Biochemist: The target is a LexA family protein from Bradyrhizobium, possibly just one domain of it: MSQKSGARFTEKQGHYLAFIYTYSHMFGRPPAEADMRRHFGVSPPSVHQMIVTLERNGLIRRRADTPRSIEILVRPENLPILSWLGIKPSKSL

The starting binder is a nanobody, numbered sequentially along its chain: EVQLQASGGGFVQPGGSLRLSCAASGATSGVVAMGWFRQAPGKEREFVSAISLLFGNTHYYADSVKGRFTISRDNSKNTVYLQMNSLRAEDTATYYCAWLRLSPDGRFYTYWGQGTQVTVSS

The predicted pose of the binder on its target:
């Protein structure tokens, strides 16, 4: 698992967290798993496994069997918004 | 559908300044970012600057333009500006504005302007 500057999560996990935060901010409710499937272009089992992993790692919380119940547990300023948007940030500190 | 009109390019001497504008028309709900890219002949399109509409409108710059270029926004007109100061020959390129929208079904849509030419030459 590749880590950078003390990150608590992988790049892929960070993209999911950035999406969940942004979607929730823009639309006033969390995304459903189907929204994530369409966004990332992956299979339903892959999305579900990622959600289980994020929960197990303490990065989100959710209510079982309740759609659109995901809450981010990571501070928003630590989310890789630029990376998720595909915009390459500065390489220098 | 979003339509983008970029303008403000031209010829300028090294050390000079130009201001690019990108005006958006159409439905702009769900926009998460807007910015500028450039492409010189024979090169890949590269990132220049962007505004993310998250976290209170964060501004980003490529290292090559940091300190010389300033991105800004006119909320009343759906227009993004790029103020380019201390221009150098290597800034010569076609400049494209781009807007990124997130839809409620989770999909991204990227909109590109036609581009405006910037030429820095003595």
């Amino acid at each position: 698992m590749s880590q950078k500057s003390g990150a608590r999560f992988t790049e892929k996990q960070g993209h999911y967290l950035a999406f969940i935060y942004t979607y929730s901010h823009m639309f006033g409710r969390p995304p459903a798993e189907a929204d994530m499937r369409r966004h990332f272009g992956v299979s339903p089992p892959s999305v579900h496994q990622m959600i289980v992993t994020l929960e197990r790692n303490g990065l989100i919380r959710r209510r079982a069997d309740t759609p659109r119940s995901i809450e981010i547990l990571v501070r928003p300023e630590n989310l890789p918004i630029l990376s998720w948007l595909g915009i390459k940030p500065s390489k220098s500190l | 559908e979003v339509q983008l009109q970029a303008s403000g390019g031209g010829f300028v001497q090294p050390g000079g300044s130009l201001r690019l504008s990108c005006a958006a028309s159409g439905a702009t709900s769900g926009v998460v970012a807007m910015g500028w890219f450039r492409q010189a002949p024979g090169k890949e399109r590269e990132f220049v600057s962007a505004i993310s509409l998250l976290f209170g409108n964060t501004h980003y710059y490529a290292d090559s333009v940091k300190g010389r270029f300033t991105i800004s926004r006119d909320n009343s007109k759906n227009t993004v500006y790029l103020q380019m100061n201390s221009l150098r020959a290597e800034d010569t390129a076609t400049y494209y504005c781009a807007w990124l929208r997130l839809s409620p079904d989770g999909r991204f849509y990227t909109y590109w302007g036609q581009g405006t030419q910037v030429t820095v030459s003595s």

Structural biologist: Every structure and binding effect here is a computer prediction, not a measurement.

Biochemist: In the first round, does Gly106Thr make the binder less effective at binding the target?

Structural biologist: Yes, far less effective, by prediction. Gly106, in the binder's CDR3, makes a backbone hydrogen bond to the target's His39. With threonine, the binder cannot be placed reliably. Glycine takes little room and allows unusual backbone angles, so a branched side chain may crowd the site or distort the loop.

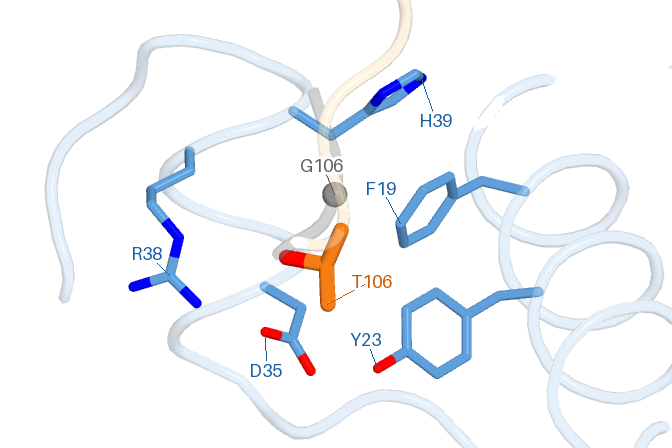
Gly106Thr laid onto the earlier pose near target Tyr23, Arg38 and His39, with the old residue gray, the new one orange and target residues blue. In every panel, a dashed line is a polar contact in that particular model; a bond that most other predictions lack is treated as absent in the text.

Biochemist: Describe the predicted consequence of Phe55Val.

Structural biologist: Decline. Phe55, in CDR2, rests against the target's Tyr21, Pro76 and Ile81, and the shorter valine only grazes them. In this design, the ring seems to supply useful hydrophobic contact.

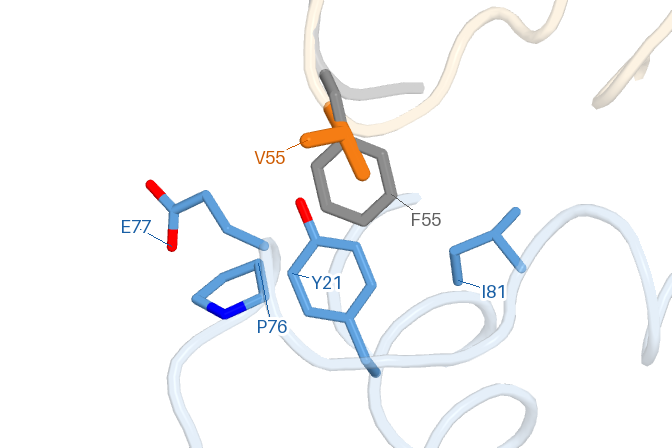
Phe55Val beside target Tyr21, Pro76 and Ile81.

Biochemist: Compare Phe55Tyr plus Asp105Tyr with the baseline, our best design so far. Which should bind more tightly?

Structural biologist: The baseline, in the prediction. Tyr55 keeps the target's Pro76 and reaches Glu77, but gives up Tyr21 and Ile81. In CDR3, Tyr105 retains the backbone hydrogen bond to target Arg38 and also leans against it, while the binder's Arg107 no longer sits near that like charge. Those CDR3 effects look helpful, so the lost hydrophobic contacts may be the cost, though the changes are not separated.

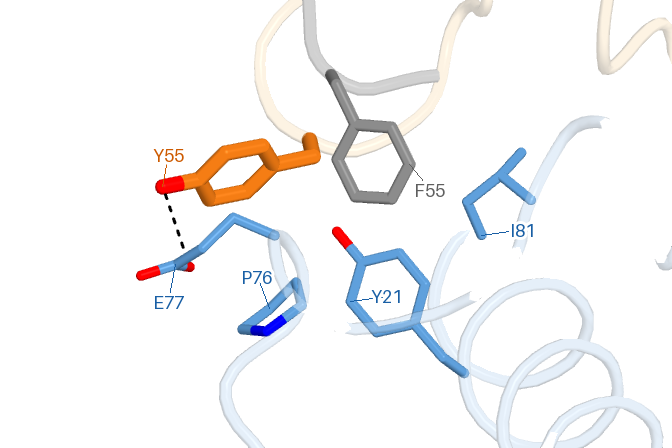
Phe55Tyr with target Tyr21, Pro76, Glu77 and Ile81.

Biochemist: Do Phe55Trp and Leu102Val together weaken binding?

Structural biologist: Yes, the predicted loss is large. Leu102, in CDR3, nestles among the target's Phe19, Thr22, Tyr23 and Phe27, a largely aromatic patch that suits leucine. The variant has no dependable pose. Valine might underfill that patch, or tryptophan might be too bulky at 55.

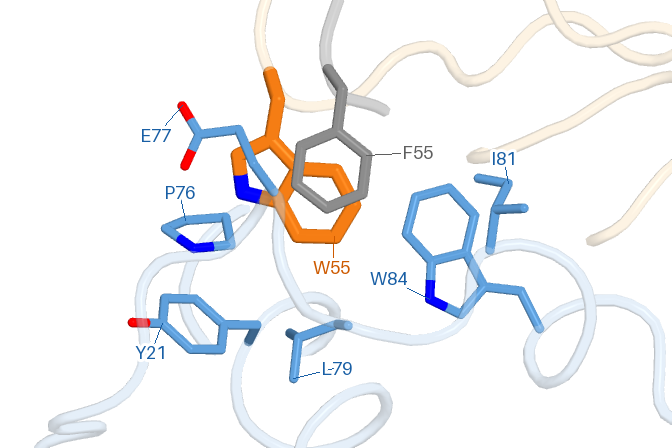
Phe55Trp near target Tyr21, Pro76 and Ile81.

Biochemist: A verdict on Ser52Ile with Phe108Tyr?

Structural biologist: Improvement, as modelled. Ser52 in CDR2 only brushes the target's Ile81, whereas isoleucine settles against its Leu82 and Leu85. In CDR3, Tyr108 keeps phenylalanine's contacts with target His39 and Leu85 but loses Trp84. The binder's Val32 also trades target Met26 for Leu85. A hydrophobic side chain meeting leucines is a plausible gain, but neither change can be credited alone. Both enter the baseline.

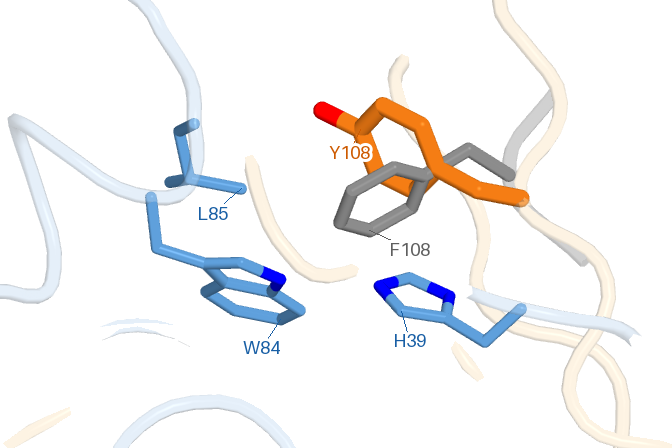
Phe108Tyr with target His39, Trp84 and Leu85.

Biochemist: Which binds more tightly, that baseline or a variant adding Val32Ile and Phe55Val?

Structural biologist: The baseline is predicted to, by a wide margin. In CDR1, Ile32 keeps the target's Thr22 and exchanges Leu85 for Met26 and Trp84. Val55 holds on to target Tyr21 but loses Pro76 and Ile81, the latter now met by the binder's Ile52. Losing the ring may hurt again, but this reshuffling doesn't explain so large a drop.

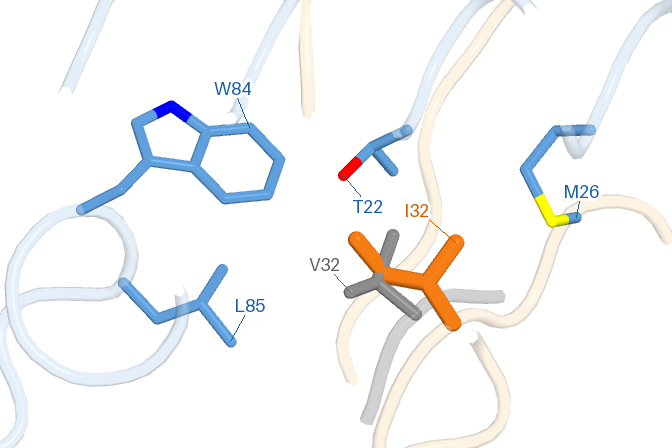
Val32Ile among target Thr22, Met26, Trp84 and Leu85.

Biochemist: Is the binder less effective with Gly30Met and Gly106Gln?

Structural biologist: Yes, much less, according to the prediction. Gly30 in CDR1 hardly reaches the target's Met26, while Gly106 bonds through its backbone to His39. No trustworthy pose emerges for the variant. Given the threonine result, I suspect position 106, although methionine could contribute.

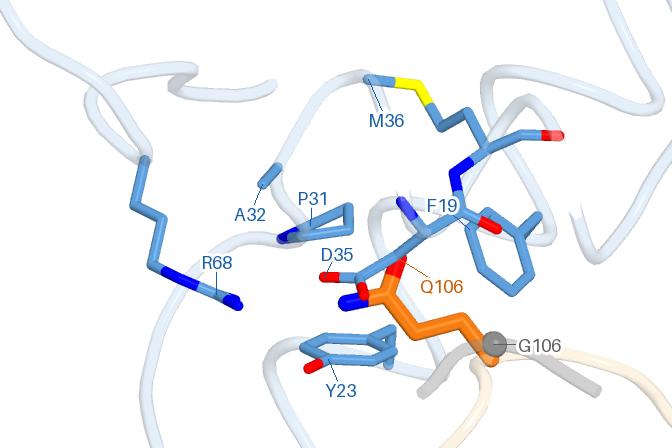
Gly106Gln laid onto the earlier pose near target Phe19, Tyr23 and Asp35.

Biochemist: And Leu102Tyr with Asp105Gly?

Structural biologist: Decline, and a steep one computationally. The baseline has Leu102 in the target's aromatic patch and Asp105 bonded through the backbone to target Arg38; the variant's placement is too uncertain to read. Tyrosine may overfill the patch, and glycine may loosen the loop.

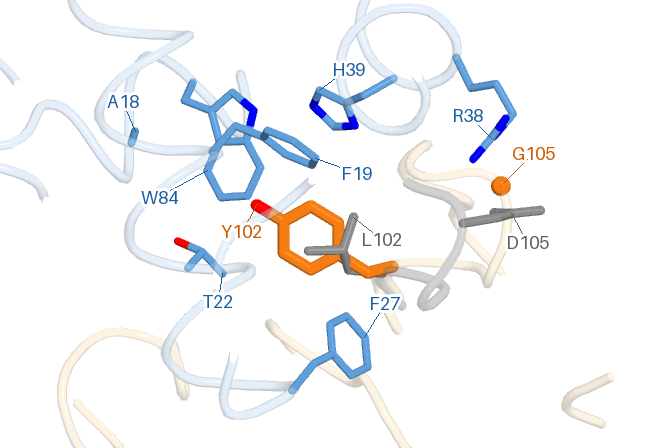
Leu102Tyr and Asp105Gly laid onto the earlier pose near target Phe19, Thr22, Phe27 and Arg38.

Biochemist: Set Leu100Gly plus Asp105Thr against the baseline. Which is the tighter binder?

Structural biologist: The variant, by prediction. Gly100 in CDR3 gives up most of leucine's contact with the target's Leu85. Thr105 preserves the backbone hydrogen bond to target Arg38 and adds close contact with it, and the binder's Val32 regains target Met26. Threonine may fit better, or removing the leucine may let the loops settle. Evidently a negative charge beside that arginine is not required. Both changes carry forward.

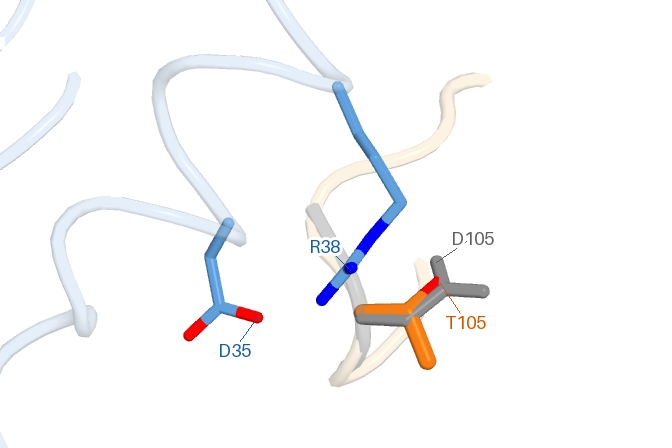
Asp105Thr beside target Asp35 and Arg38.

Biochemist: Does Gly35Arg make binding less effective?

Structural biologist: No, it is predicted to be about equally effective. Gly35, at the end of CDR1, scarcely meets the target's Leu85. Arginine hydrogen-bonds to that residue's backbone and lies along target Ile87. Confining a long, charged side chain may cost what those contacts earn. The baseline keeps glycine.

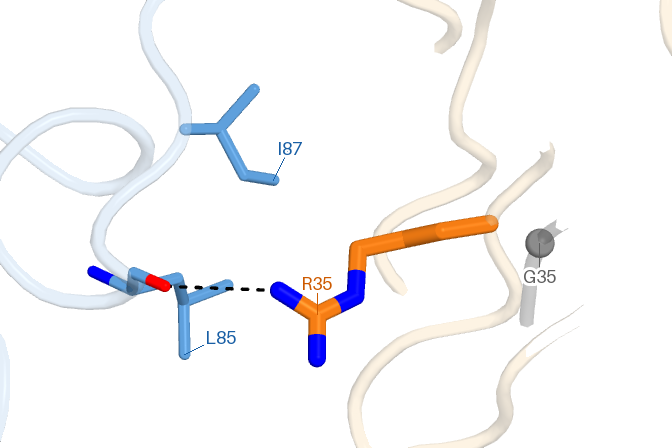
Gly35Arg with target Leu85 and Ile87.

Biochemist: What is the verdict on Phe55Val in the current baseline?

Structural biologist: Improvement, the prediction says. By now Phe55 contacts the target's Tyr21 and Ile81 but no longer Pro76, and valine just skims Tyr21 and His25. The contacts don't explain the gain. This same change hurt the starting design, so its effect apparently depends on the rest of the binder. Val55 joins the baseline.

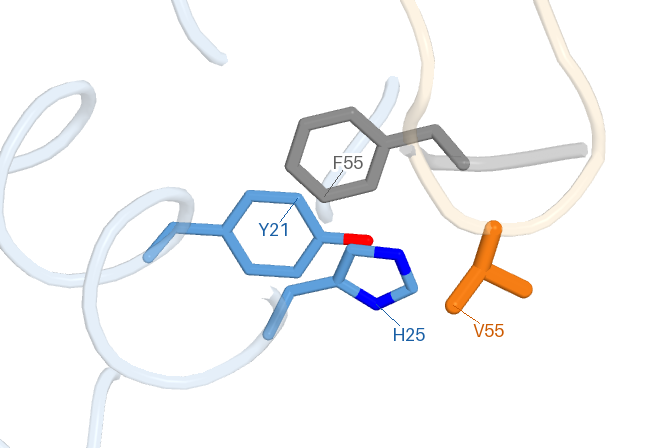
Phe55Val near target Tyr21 and His25, with the old binder laid onto the new pose.

Biochemist: Between the baseline and Val32Arg with Tyr108Val, which binds more tightly?

Structural biologist: The baseline is the predicted winner by far. Val32 sits against the target's Thr22 and Met26, and Tyr108 against its Leu85. The variant yields no credible pose. Arginine puts bulk and charge on a fairly nonpolar spot, while valine removes a broad ring; either could be responsible.

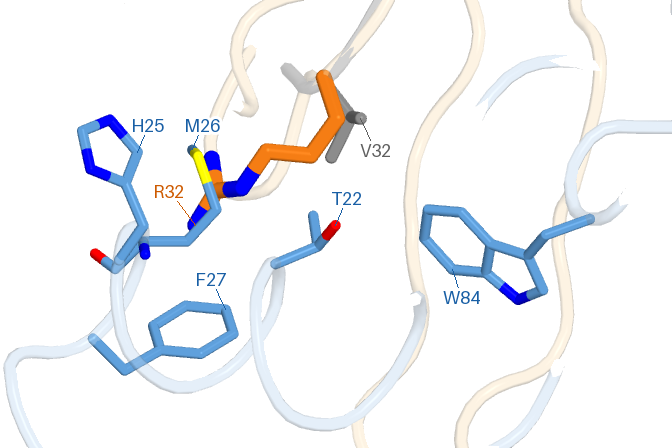
Val32Arg laid onto the earlier pose near target Thr22, His25 and Met26.

Biochemist: Do Gly30Leu and Gly106Asn reduce binding?

Structural biologist: Yes, sharply, in the model. Gly30 has only a faint contact with the target's Met26, but Gly106 supplies the backbone bond to His39, and the variant again cannot be positioned with confidence. Asparagine often substitutes for glycine in turns, so space may be the limit here, though Leu30 clouds that inference.

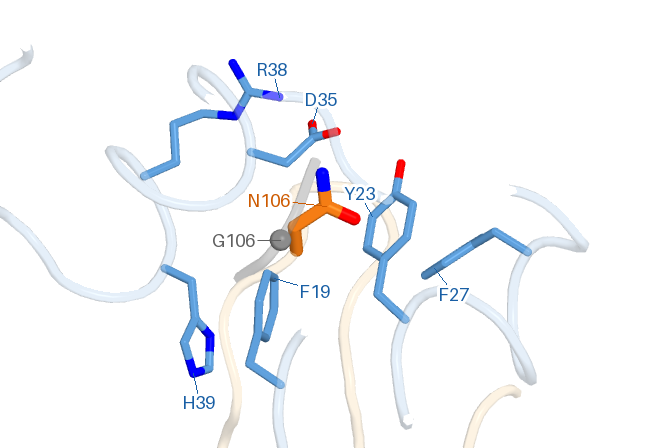
Gly106Asn near target Tyr23, Asp35, Arg38 and His39.

Biochemist: Sum up Val55Leu with Thr105Ser.

Structural biologist: Neutral, as computed. Leu55 reaches the target's Pro76, where valine only skimmed Tyr21 and His25. Ser105 keeps both the backbone bond and the close contact with target Arg38, suggesting that threonine's methyl group is dispensable. The baseline stays.

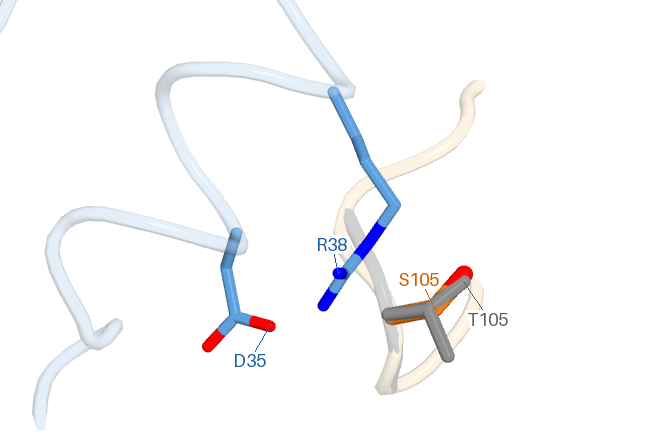
Thr105Ser beside target Asp35 and Arg38.

Biochemist: Which binds more tightly, Gly30Gln plus Leu53Arg or the baseline?

Structural biologist: Neither; the predictions look about equivalent. Gln30 brushes the target's Phe27 as well as Met26. In CDR2, Leu53 lightly touches target His25 and Met26, and arginine just Met26. The binder's Ile52 also loses target Leu82. Positions 30 and 53 seem peripheral enough to accept long polar side chains, but neither change is kept.

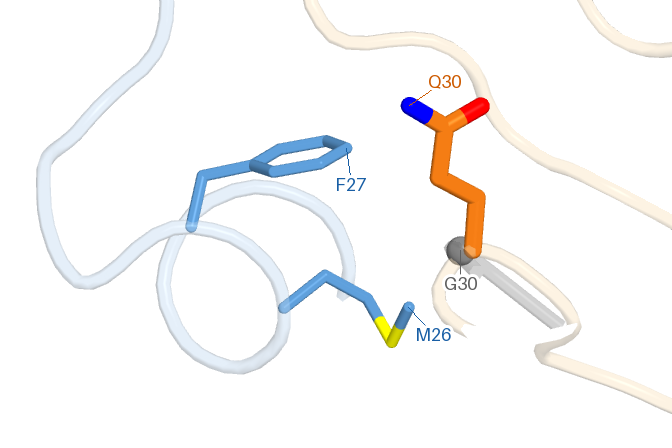
Gly30Gln near target Met26 and Phe27.

Biochemist: Does Leu102Phe make the binder less effective?

Structural biologist: Yes, far less, by prediction. Leucine fits among the target's Phe19, Thr22, Tyr23 and Phe27, while phenylalanine leaves no convincing pose. This change stands alone, so hydrophobicity is not enough at 102. Together with the valine and tyrosine variants, it suggests that the patch selects for leucine's size and shape.

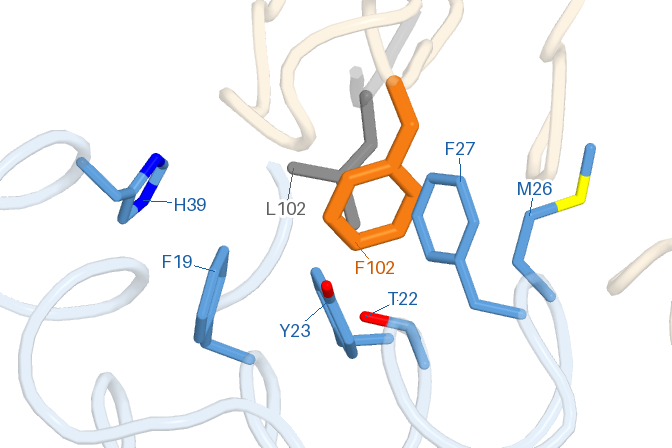
Leu102Phe among target Phe19, Thr22, Tyr23 and Phe27.

Biochemist: Which design is best overall?

Structural biologist: The one carrying Ser52Ile, Phe55Val, Leu100Gly, Asp105Thr and Phe108Tyr. It is predicted to bind far better than the starting design, with a confidently modelled interface: EVQLQASGGGFVQPGGSLRLSCAASGATSGVVAMGWFRQAPGKEREFVSAIILLVGNTHYYADSVKGRFTISRDNSKNTVYLQMNSLRAEDTATYYCAWGRLSPTGRYYTYWGQGTQVTVSS

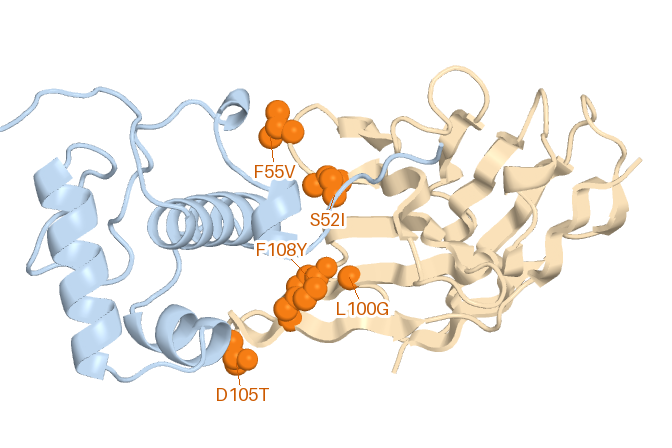
The final complex, with the target pale blue, the binder pale orange and side chains that differ from the start as orange spheres.

Biochemist: What does this target want from a binder?

Structural biologist: The predictions favor a closely fitted CDR3 on the target's helices. That means leucine at 102 for the patch around target Phe19, Tyr23 and Phe27, and backbone hydrogen bonds from binder Pro104, Thr105 and Gly106 to target Tyr23, Arg38 and His39, respectively. Position 105 takes a small hydroxyl-bearing residue, threonine or serine, while 106 appears to need glycine.

Around that, they favor hydrophobic contact: binder Val32 on target Thr22 and Met26, Ile52 on Leu82, and Tyr108 on Leu85. The binder's Leu54 covers target Tyr21, Thr22, His25 and Ile81, and its framework Phe47 and Tyr60 meet target Ile87 and Leu82, though no round varies those binder residues. Position 55 depends on context, with valine favored in the final design.

They argue against any side chain at 106, rings or shortening at 102 and, less certainly, enlargement at 32. Extra contact, as at binder position 35, does not by itself bring tighter predicted binding.